Scientist: Our nanobody covers a largely hydrophobic surface, rich in methionine, leucine and proline, on a bacterial limonene-1,2-epoxide hydrolase domain-containing protein.

The target is: MTPLETVNAFIQALENRNVDAAVALVSDNCEYDNVPMGKVFGPEAISTMLKPMIEGCSEVAWPVHREAATGNYVFNERTDKFHMPFGWLEIPVTGVWEVIDGKITLWRDYFDMQTYLKQLPSA

The starting binder is: QLQLVESGGGLVQAGGSLRLSCTASGSTYAMGWFRQGPGKEREFVAYIVVAGGRLYYADSVKGRFTISRDNAKNTLYLQMNSLKSEDTAVYYCAAIPKGSSLLNPVWGKGTRVTVSS

Modelled complex:
Amino acid sequence: MTPLETVNAFIQALENRNVDAAVALVSDNCEYDNVPMGKVFGPEAISTMLKPMIEGCSEVAWPVHREAATGNYVFNERTDKFHMPFGWLEIPVTGVWEVIDGKITLWRDYFDMQTYLKQLPSA
Amino acid sequence: QLQLVESGGGLVQAGGSLRLSCTASGSTYAMGWFRQGPGKEREFVAYIVVAGGRLYYADSVKGRFTISRDNAKNTLYLQMNSLKSEDTAVYYCAAIPKGSSLLNPVWGKGTRVTVSS
């Protein structure tokens, strides 16, 4: 698979709510940088972060609006949508990815933390 | 479930200072402060990522507010200096519990800050 195909397969696995299939596409030392929240490394840590997110919603849709690839790097602009019990949560995200030998080695998401937090229900 | 207990709100004159505290009953990935002023939407103030200690501030409070955390006490602080009337709000502590969804933060009840001119 090309780097672009690898990234889109990862997103599709998450849209199918299959975290195990998604983390099978990351390298052993993959850096997941959720920029406002910080970094984790490797498939186990990524799975631990993603499973509660994915299992907490009834539908996951990450439409990619724009994408480009050059060499091992992939760039996308997307909206990460999660159907929560309180309704849809929608976060505009720009992602920077690196894919080496068919494995994602970098997943860096830039997003606005306040946009995310304003959509959460009050206590 | 994670519990958050806030304190430190009150009435203060413009130019004054207050220190807010929030104690969490357990481990967290991140903790932060948000506020809701009269007739306004809830807005981000500051937060800290527990691992590595990375700090974030809203532009409106940079240079006046300092967020910090006592890891041993699971206690988040917000030092608020040079207070303005625009800082009048209910201040909410929020936290992402360790092992929980990033989509389901826990919120405190809020502590009221009133800045008089």

Numbering runs sequentially along each chain, without an antibody scheme. How are mutants judged?

Colleague: Each is compared with the reference, the best design so far. The structures are predictions, and every verdict on binding is computed from them rather than measured.

Scientist: What does Y56L do, at the end of the binder's CDR2 loop?

Colleague: It gives a comparable predicted binder, so the reference stays. Tyr56 hydrogen-bonds to the target's Val35 backbone and rests against Pro36. Leucine instead meets target Met113, which may compensate.

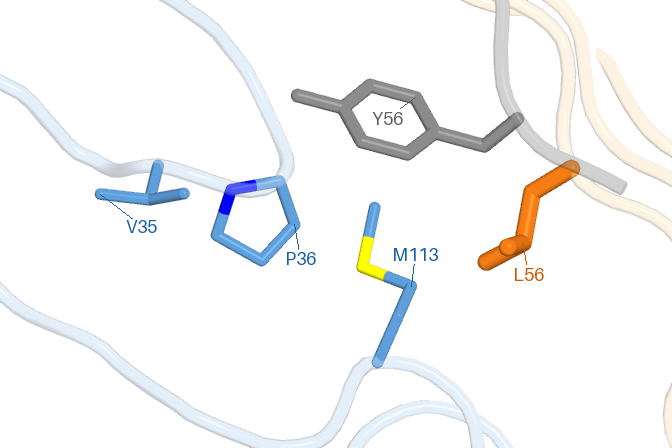
Y56L near target Val35, Pro36 and Met113, with the old side chain gray, the new one orange and target residues blue. These views use one predicted model apiece and draw its polar contacts as dashes; some don't hold up in repeat predictions, and the text doesn't count them.

Scientist: And S101V, in CDR3?

Colleague: That mutant is a poorer predicted binder. Ser101 only grazes target Pro52 and Met53. A branched side chain might suit the loop badly, but valine cannot be placed reliably.

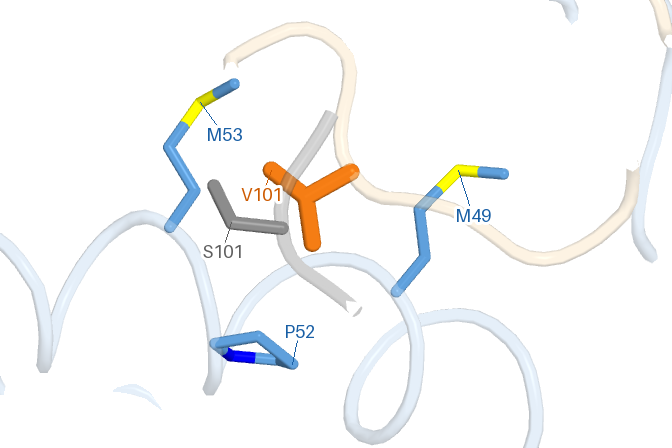
S101V beside target Met49, Pro52 and Met53.

Scientist: What about R54W, in CDR2?

Colleague: It makes a poorer predicted binder. Arg54 hydrogen-bonds to the target's Val35 backbone, though it lies near the like-charged Lys39. That bond may outweigh the repulsion, but the mutant's pose is uncertain.

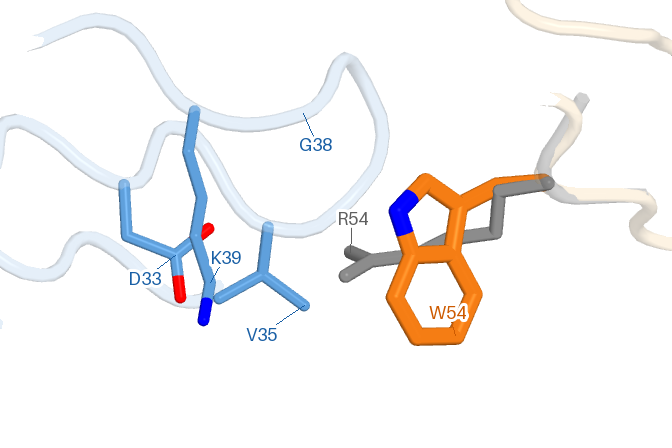
R54W laid onto the reference pose, near target Asp33, Val35 and Lys39.

Scientist: How does S101I fare?

Colleague: This too is a poorer predicted binder, with no dependable pose. Isoleucine and valine both branch next to the backbone, so serine's light touch on target Pro52 and Met53 may be easier to accommodate.

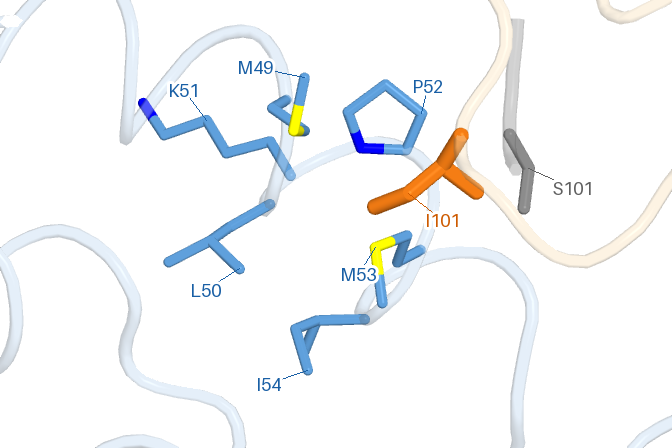
S101I laid onto the reference pose, along target Met49 through Ile54.

Scientist: And L103K, further along CDR3?

Colleague: Lysine yields a poorer predicted binder. Leu103 nestles among target Met53, Phe82, Met84, Leu89 and Tyr116. Lysine's placement is unresolved, but burying a charge in that oily pocket is probably costly.

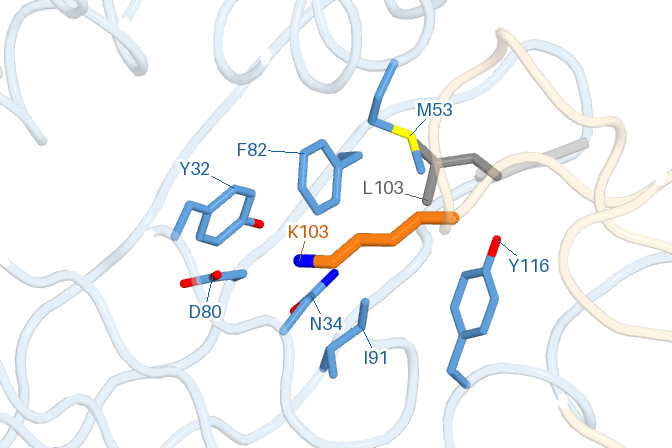
L103K among target residues including Met53, Asp80, Phe82 and Tyr116.

Scientist: What happens with Y56T+S100R+L103I?

Colleague: The combination is a poorer predicted binder. It replaces the tyrosine bonded to target Val35, a serine skimming Pro52 and the pocket leucine. Without a trustworthy pose or separate tests, no single edit takes the blame.

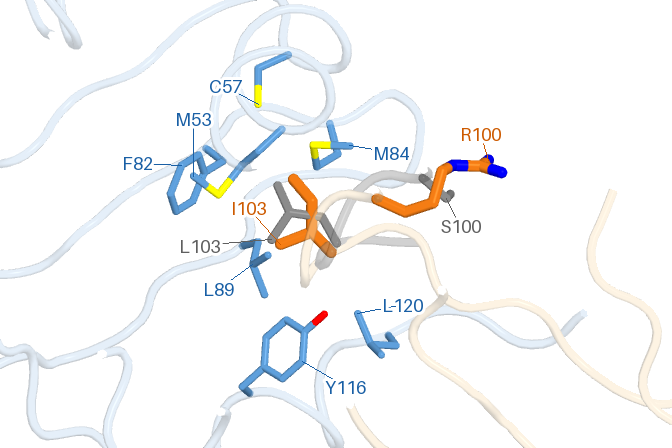
L103I and S100R, with target Met53, Phe82, Met84 and Tyr116.

Scientist: Does N104K, in CDR3, change anything?

Colleague: It is about as good a predicted binder, and is not kept. Asn104 scarcely reaches target Met84, so there may be little to lose, although the lysine mutant's pose is doubtful.

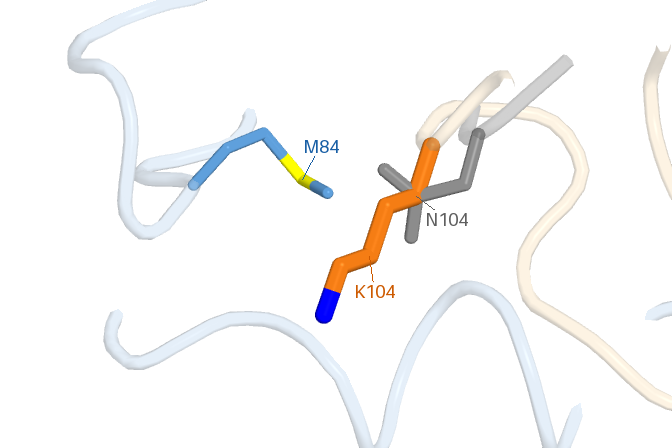
N104K next to target Met84.

Scientist: What about K98E+S100G+L102P, all in CDR3?

Colleague: This is a far better predicted binder, and it becomes the reference. Neither Lys98 nor Glu98 holds a steady contact, and Gly100 grazes target Pro52 as serine does. Pro102 keeps leucine's packing on target Met53 and its backbone hydrogen bond to Tyr116, but gives up Met49.

The pose also shifts. Binder Phe34 moves from target Leu117 to Leu120, binder Tyr47 picks up Leu117, and binder Tyr56 switches its hydrogen bond from the Val35 backbone to that of Pro36. Rigid proline and flexible glycine may together favor a useful loop shape, but no edit is isolated.

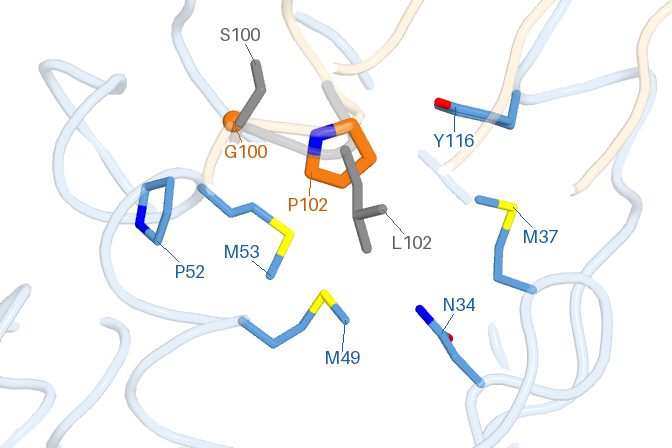
L102P and S100G, with target Met49, Pro52, Met53 and Tyr116.

Scientist: On that new reference, what does Y56D do?

Colleague: It produces a far poorer predicted binder. Tyr56 bonds to the target's Pro36 backbone and lies against Met113, whereas aspartate makes no lasting contact, probably being too short and polar for this patch. Binder Tyr47 and Tyr57 also lose contacts, and new hydrogen bonds from binder Arg42 do not make up the difference.

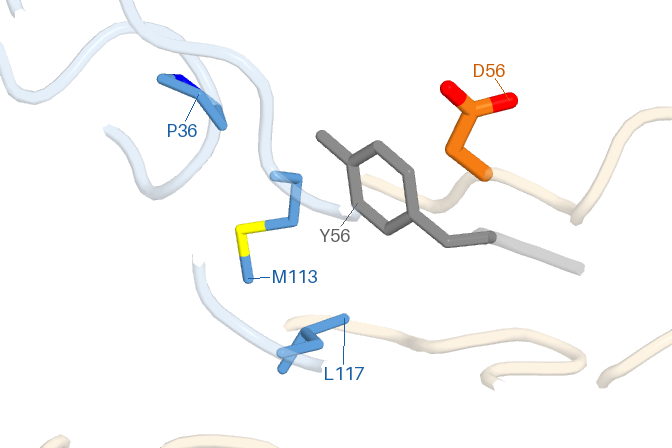
Y56D near target Pro36, Met113 and Leu117.

Scientist: And R54F+Y56F+G100N?

Colleague: A much poorer predicted binder results. Phenylalanine side chains cannot reproduce the hydrogen bonds from Arg54 and Tyr56 to the backbone of target Val35 and Pro36. That is a plausible cause, but the pose is unreliable and Gly100 changes too.

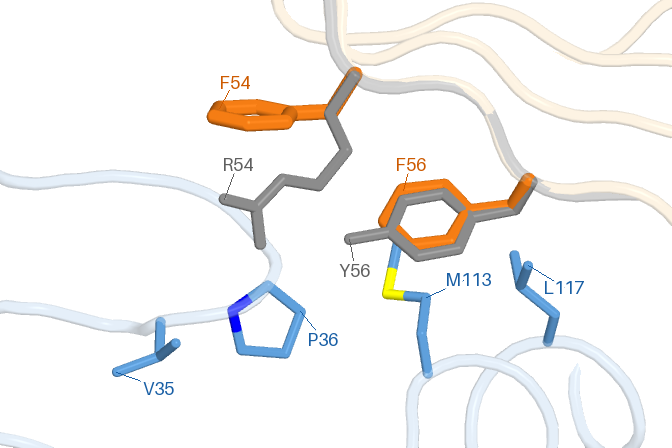
Y56F and R54F laid onto the reference pose, near target Val35, Pro36 and Met113.

Scientist: How about G100M alone?

Colleague: It is a poorer predicted binder. Glycine and methionine both just brush target Pro52, so the contacts don't explain it. The loop may benefit from glycine's backbone freedom.

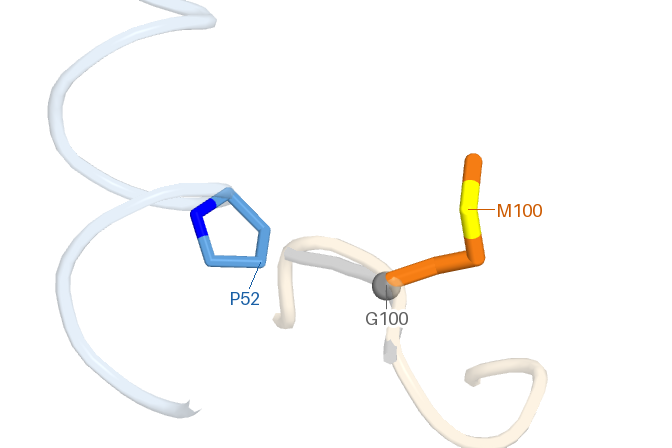
G100M beside target Pro52.

Scientist: What comes of R54Y+G99I+N104Q?

Colleague: Together they make a far poorer predicted binder. Gln104 sits more snugly against target Met84 than asparagine, but Tyr54 loses the bond to Val35 and Ile99 loses glycine's faint touch on Pro52. The binder shifts, and its Tyr56 no longer bonds to target Pro36. Losing both hydrogen bonds may outweigh the added packing.

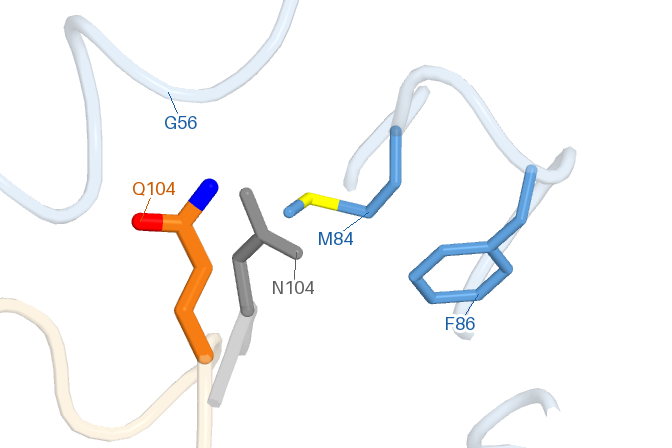
N104Q with target Gly56, Met84 and Phe86.

Scientist: And Y56M?

Colleague: Methionine gives a much poorer predicted binder. It hardly reaches target Pro36, losing tyrosine's hydrogen bond and Met113 packing as the pose moves. Leucine is tolerated here in the starting design, so the cost may depend on side-chain shape or on the surrounding pose.

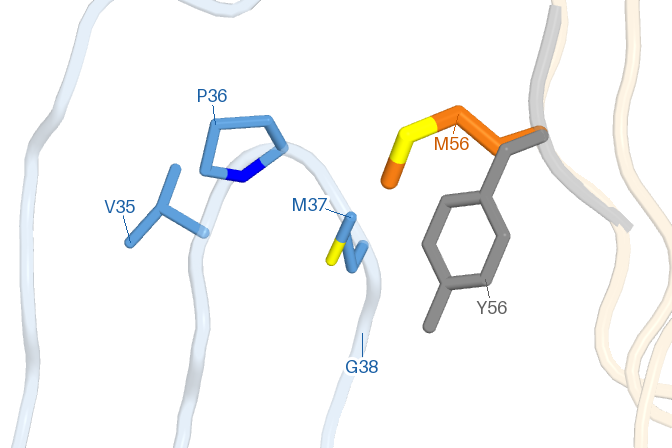
Y56M, with the reference laid onto the new pose, near target Val35, Pro36 and Met37.

Scientist: What does L103N do?

Colleague: The mutant is a poorer predicted binder. Asparagine retains contact with target Met84 and Leu89 but loses Met53 and Phe82. As with lysine, a polar group seems ill suited to this pocket.

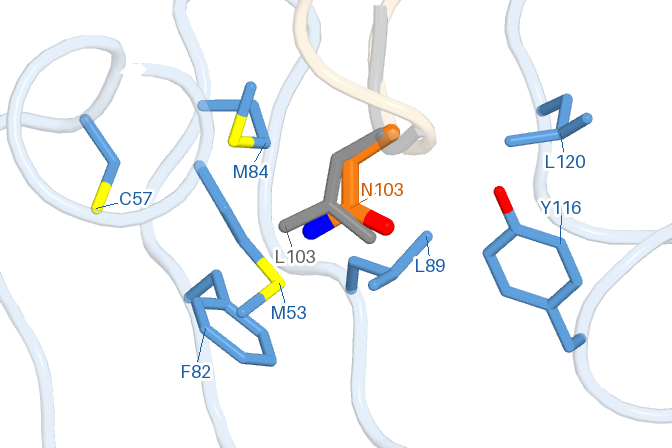
L103N among target Met53, Phe82, Met84 and Leu89.

Scientist: What about G99V+S101W+P102F?

Colleague: That is a far poorer predicted binder, with no reliable pose. In the reference, Gly99 and Ser101 lie by target Pro52, while Pro102 meets Met53 and bonds through its backbone to Tyr116. Enlarging all three may crowd or reshape the loop.

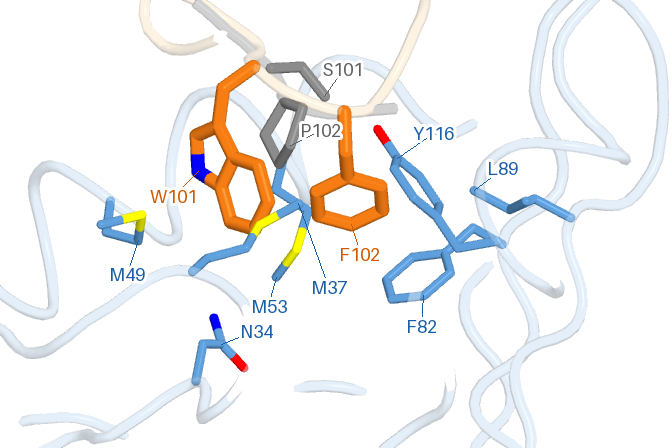
P102F and S101W, with target Met37, Met49, Met53 and Tyr116.

Scientist: And Y47R+V49L+G100A?

Colleague: Again we get a far poorer predicted binder. At the start of CDR2, Tyr47 covers target Met113 and Leu117, and Val49 touches Met37. Arginine would bring charge to that hydrophobic patch, but the pose is uncertain and the edits' effects cannot be separated.

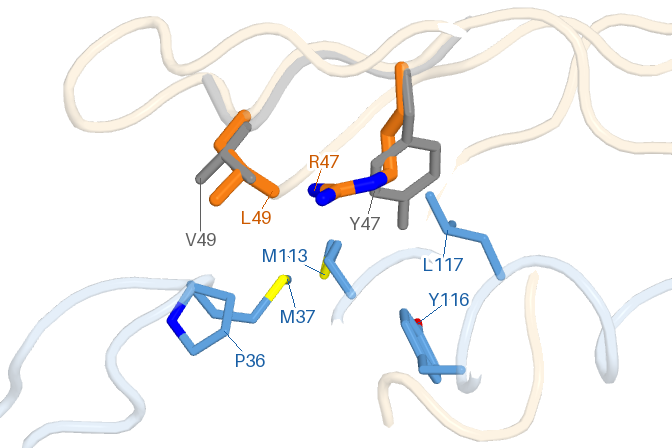
Y47R and V49L laid onto the reference pose, near target Met37, Met113 and Leu117.

Scientist: How does Y47H+Y56W+G100D compare?

Colleague: As a predicted binder it is roughly equal, so the reference stands. In a shifted pose, His47 trades packing on target Met113 and Leu117 for a hydrogen bond to the Pro36 backbone. Trp56 gives up its predecessor's bond there but lies against Val35 and Pro36, and Asp100 still skims Pro52. Histidine may be taking over Tyr56's bonding role.

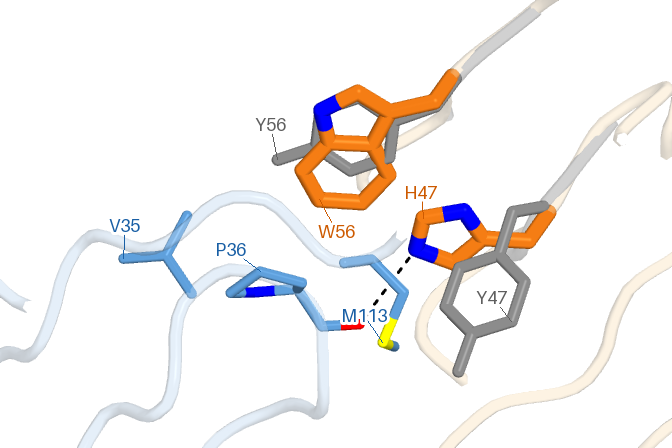
Y56W and Y47H, with the reference laid onto the new pose, near target Val35, Pro36 and Met113.

Scientist: What about A30S, in CDR1?

Colleague: It is a better predicted binder and becomes the reference. Neither alanine nor serine contacts the target steadily, but neighboring binder Tyr29 now settles against target Met49. The benefit may be indirect, through the positioning of CDR1.

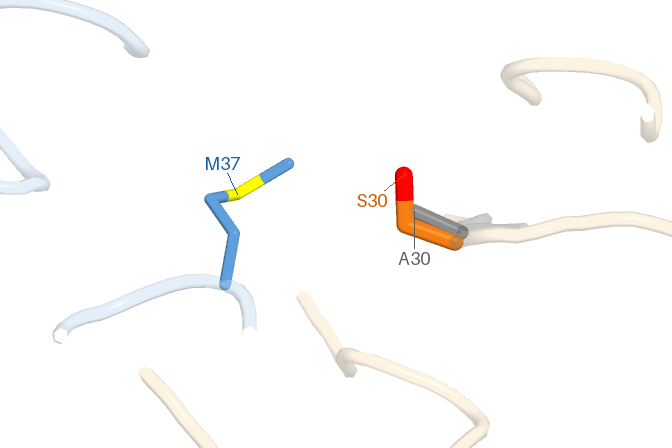
A30S near target Met37.

Scientist: Where does that leave the design?

Colleague: The best overall carries A30S+K98E+S100G+L102P. It is a far better predicted binder than the start, with a confidently modelled interface.

Its sequence is: QLQLVESGGGLVQAGGSLRLSCTASGSTYSMGWFRQGPGKEREFVAYIVVAGGRLYYADSVKGRFTISRDNAKNTLYLQMNSLKSEDTAVYYCAAIPEGGSPLNPVWGKGTRVTVSS

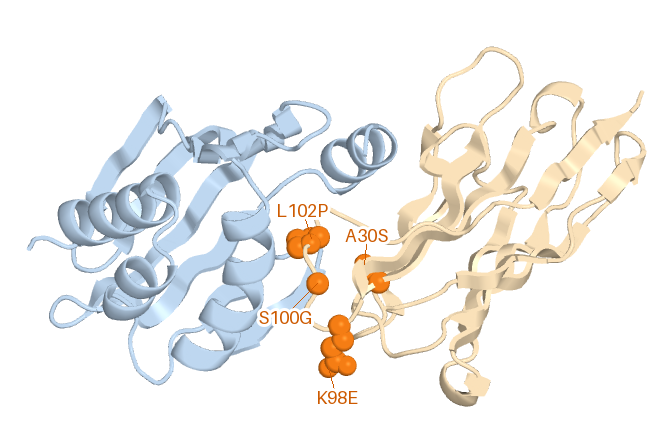
The whole final complex, with the target pale blue, the binder pale orange and side chains that differ from the start as orange spheres.

Scientist: So what does this target want from a binder?

Colleague: The predictions favor broad hydrophobic coverage secured by hydrogen bonds involving the backbone. In CDR3, that means leucine at 103 for the pocket of target Met53, Phe82, Met84 and Leu89, and a small serine at 101 against Pro52. Pro102, which meets target Met53 and Tyr116, is favored as a set with Glu98 and Gly100.

Around CDR2, they favor aromatic side chains at binder positions 47 and 56, one of them bonding to the target's Pro36 backbone, with Val49 against target Met37. Binder Phe34, Phe44, Pro105 and Trp107 cover the target helix bearing Leu117 and Leu120, while Ser30 accompanies Tyr29's packing on target Met49.

They disfavor polar or charged residues at 103, branched ones at 101, methionine at 100, and aspartate or methionine at 56. Every mutant with an aromatic replacement for Arg54 also fares worse, although that arginine is not among the final design's steady contacts.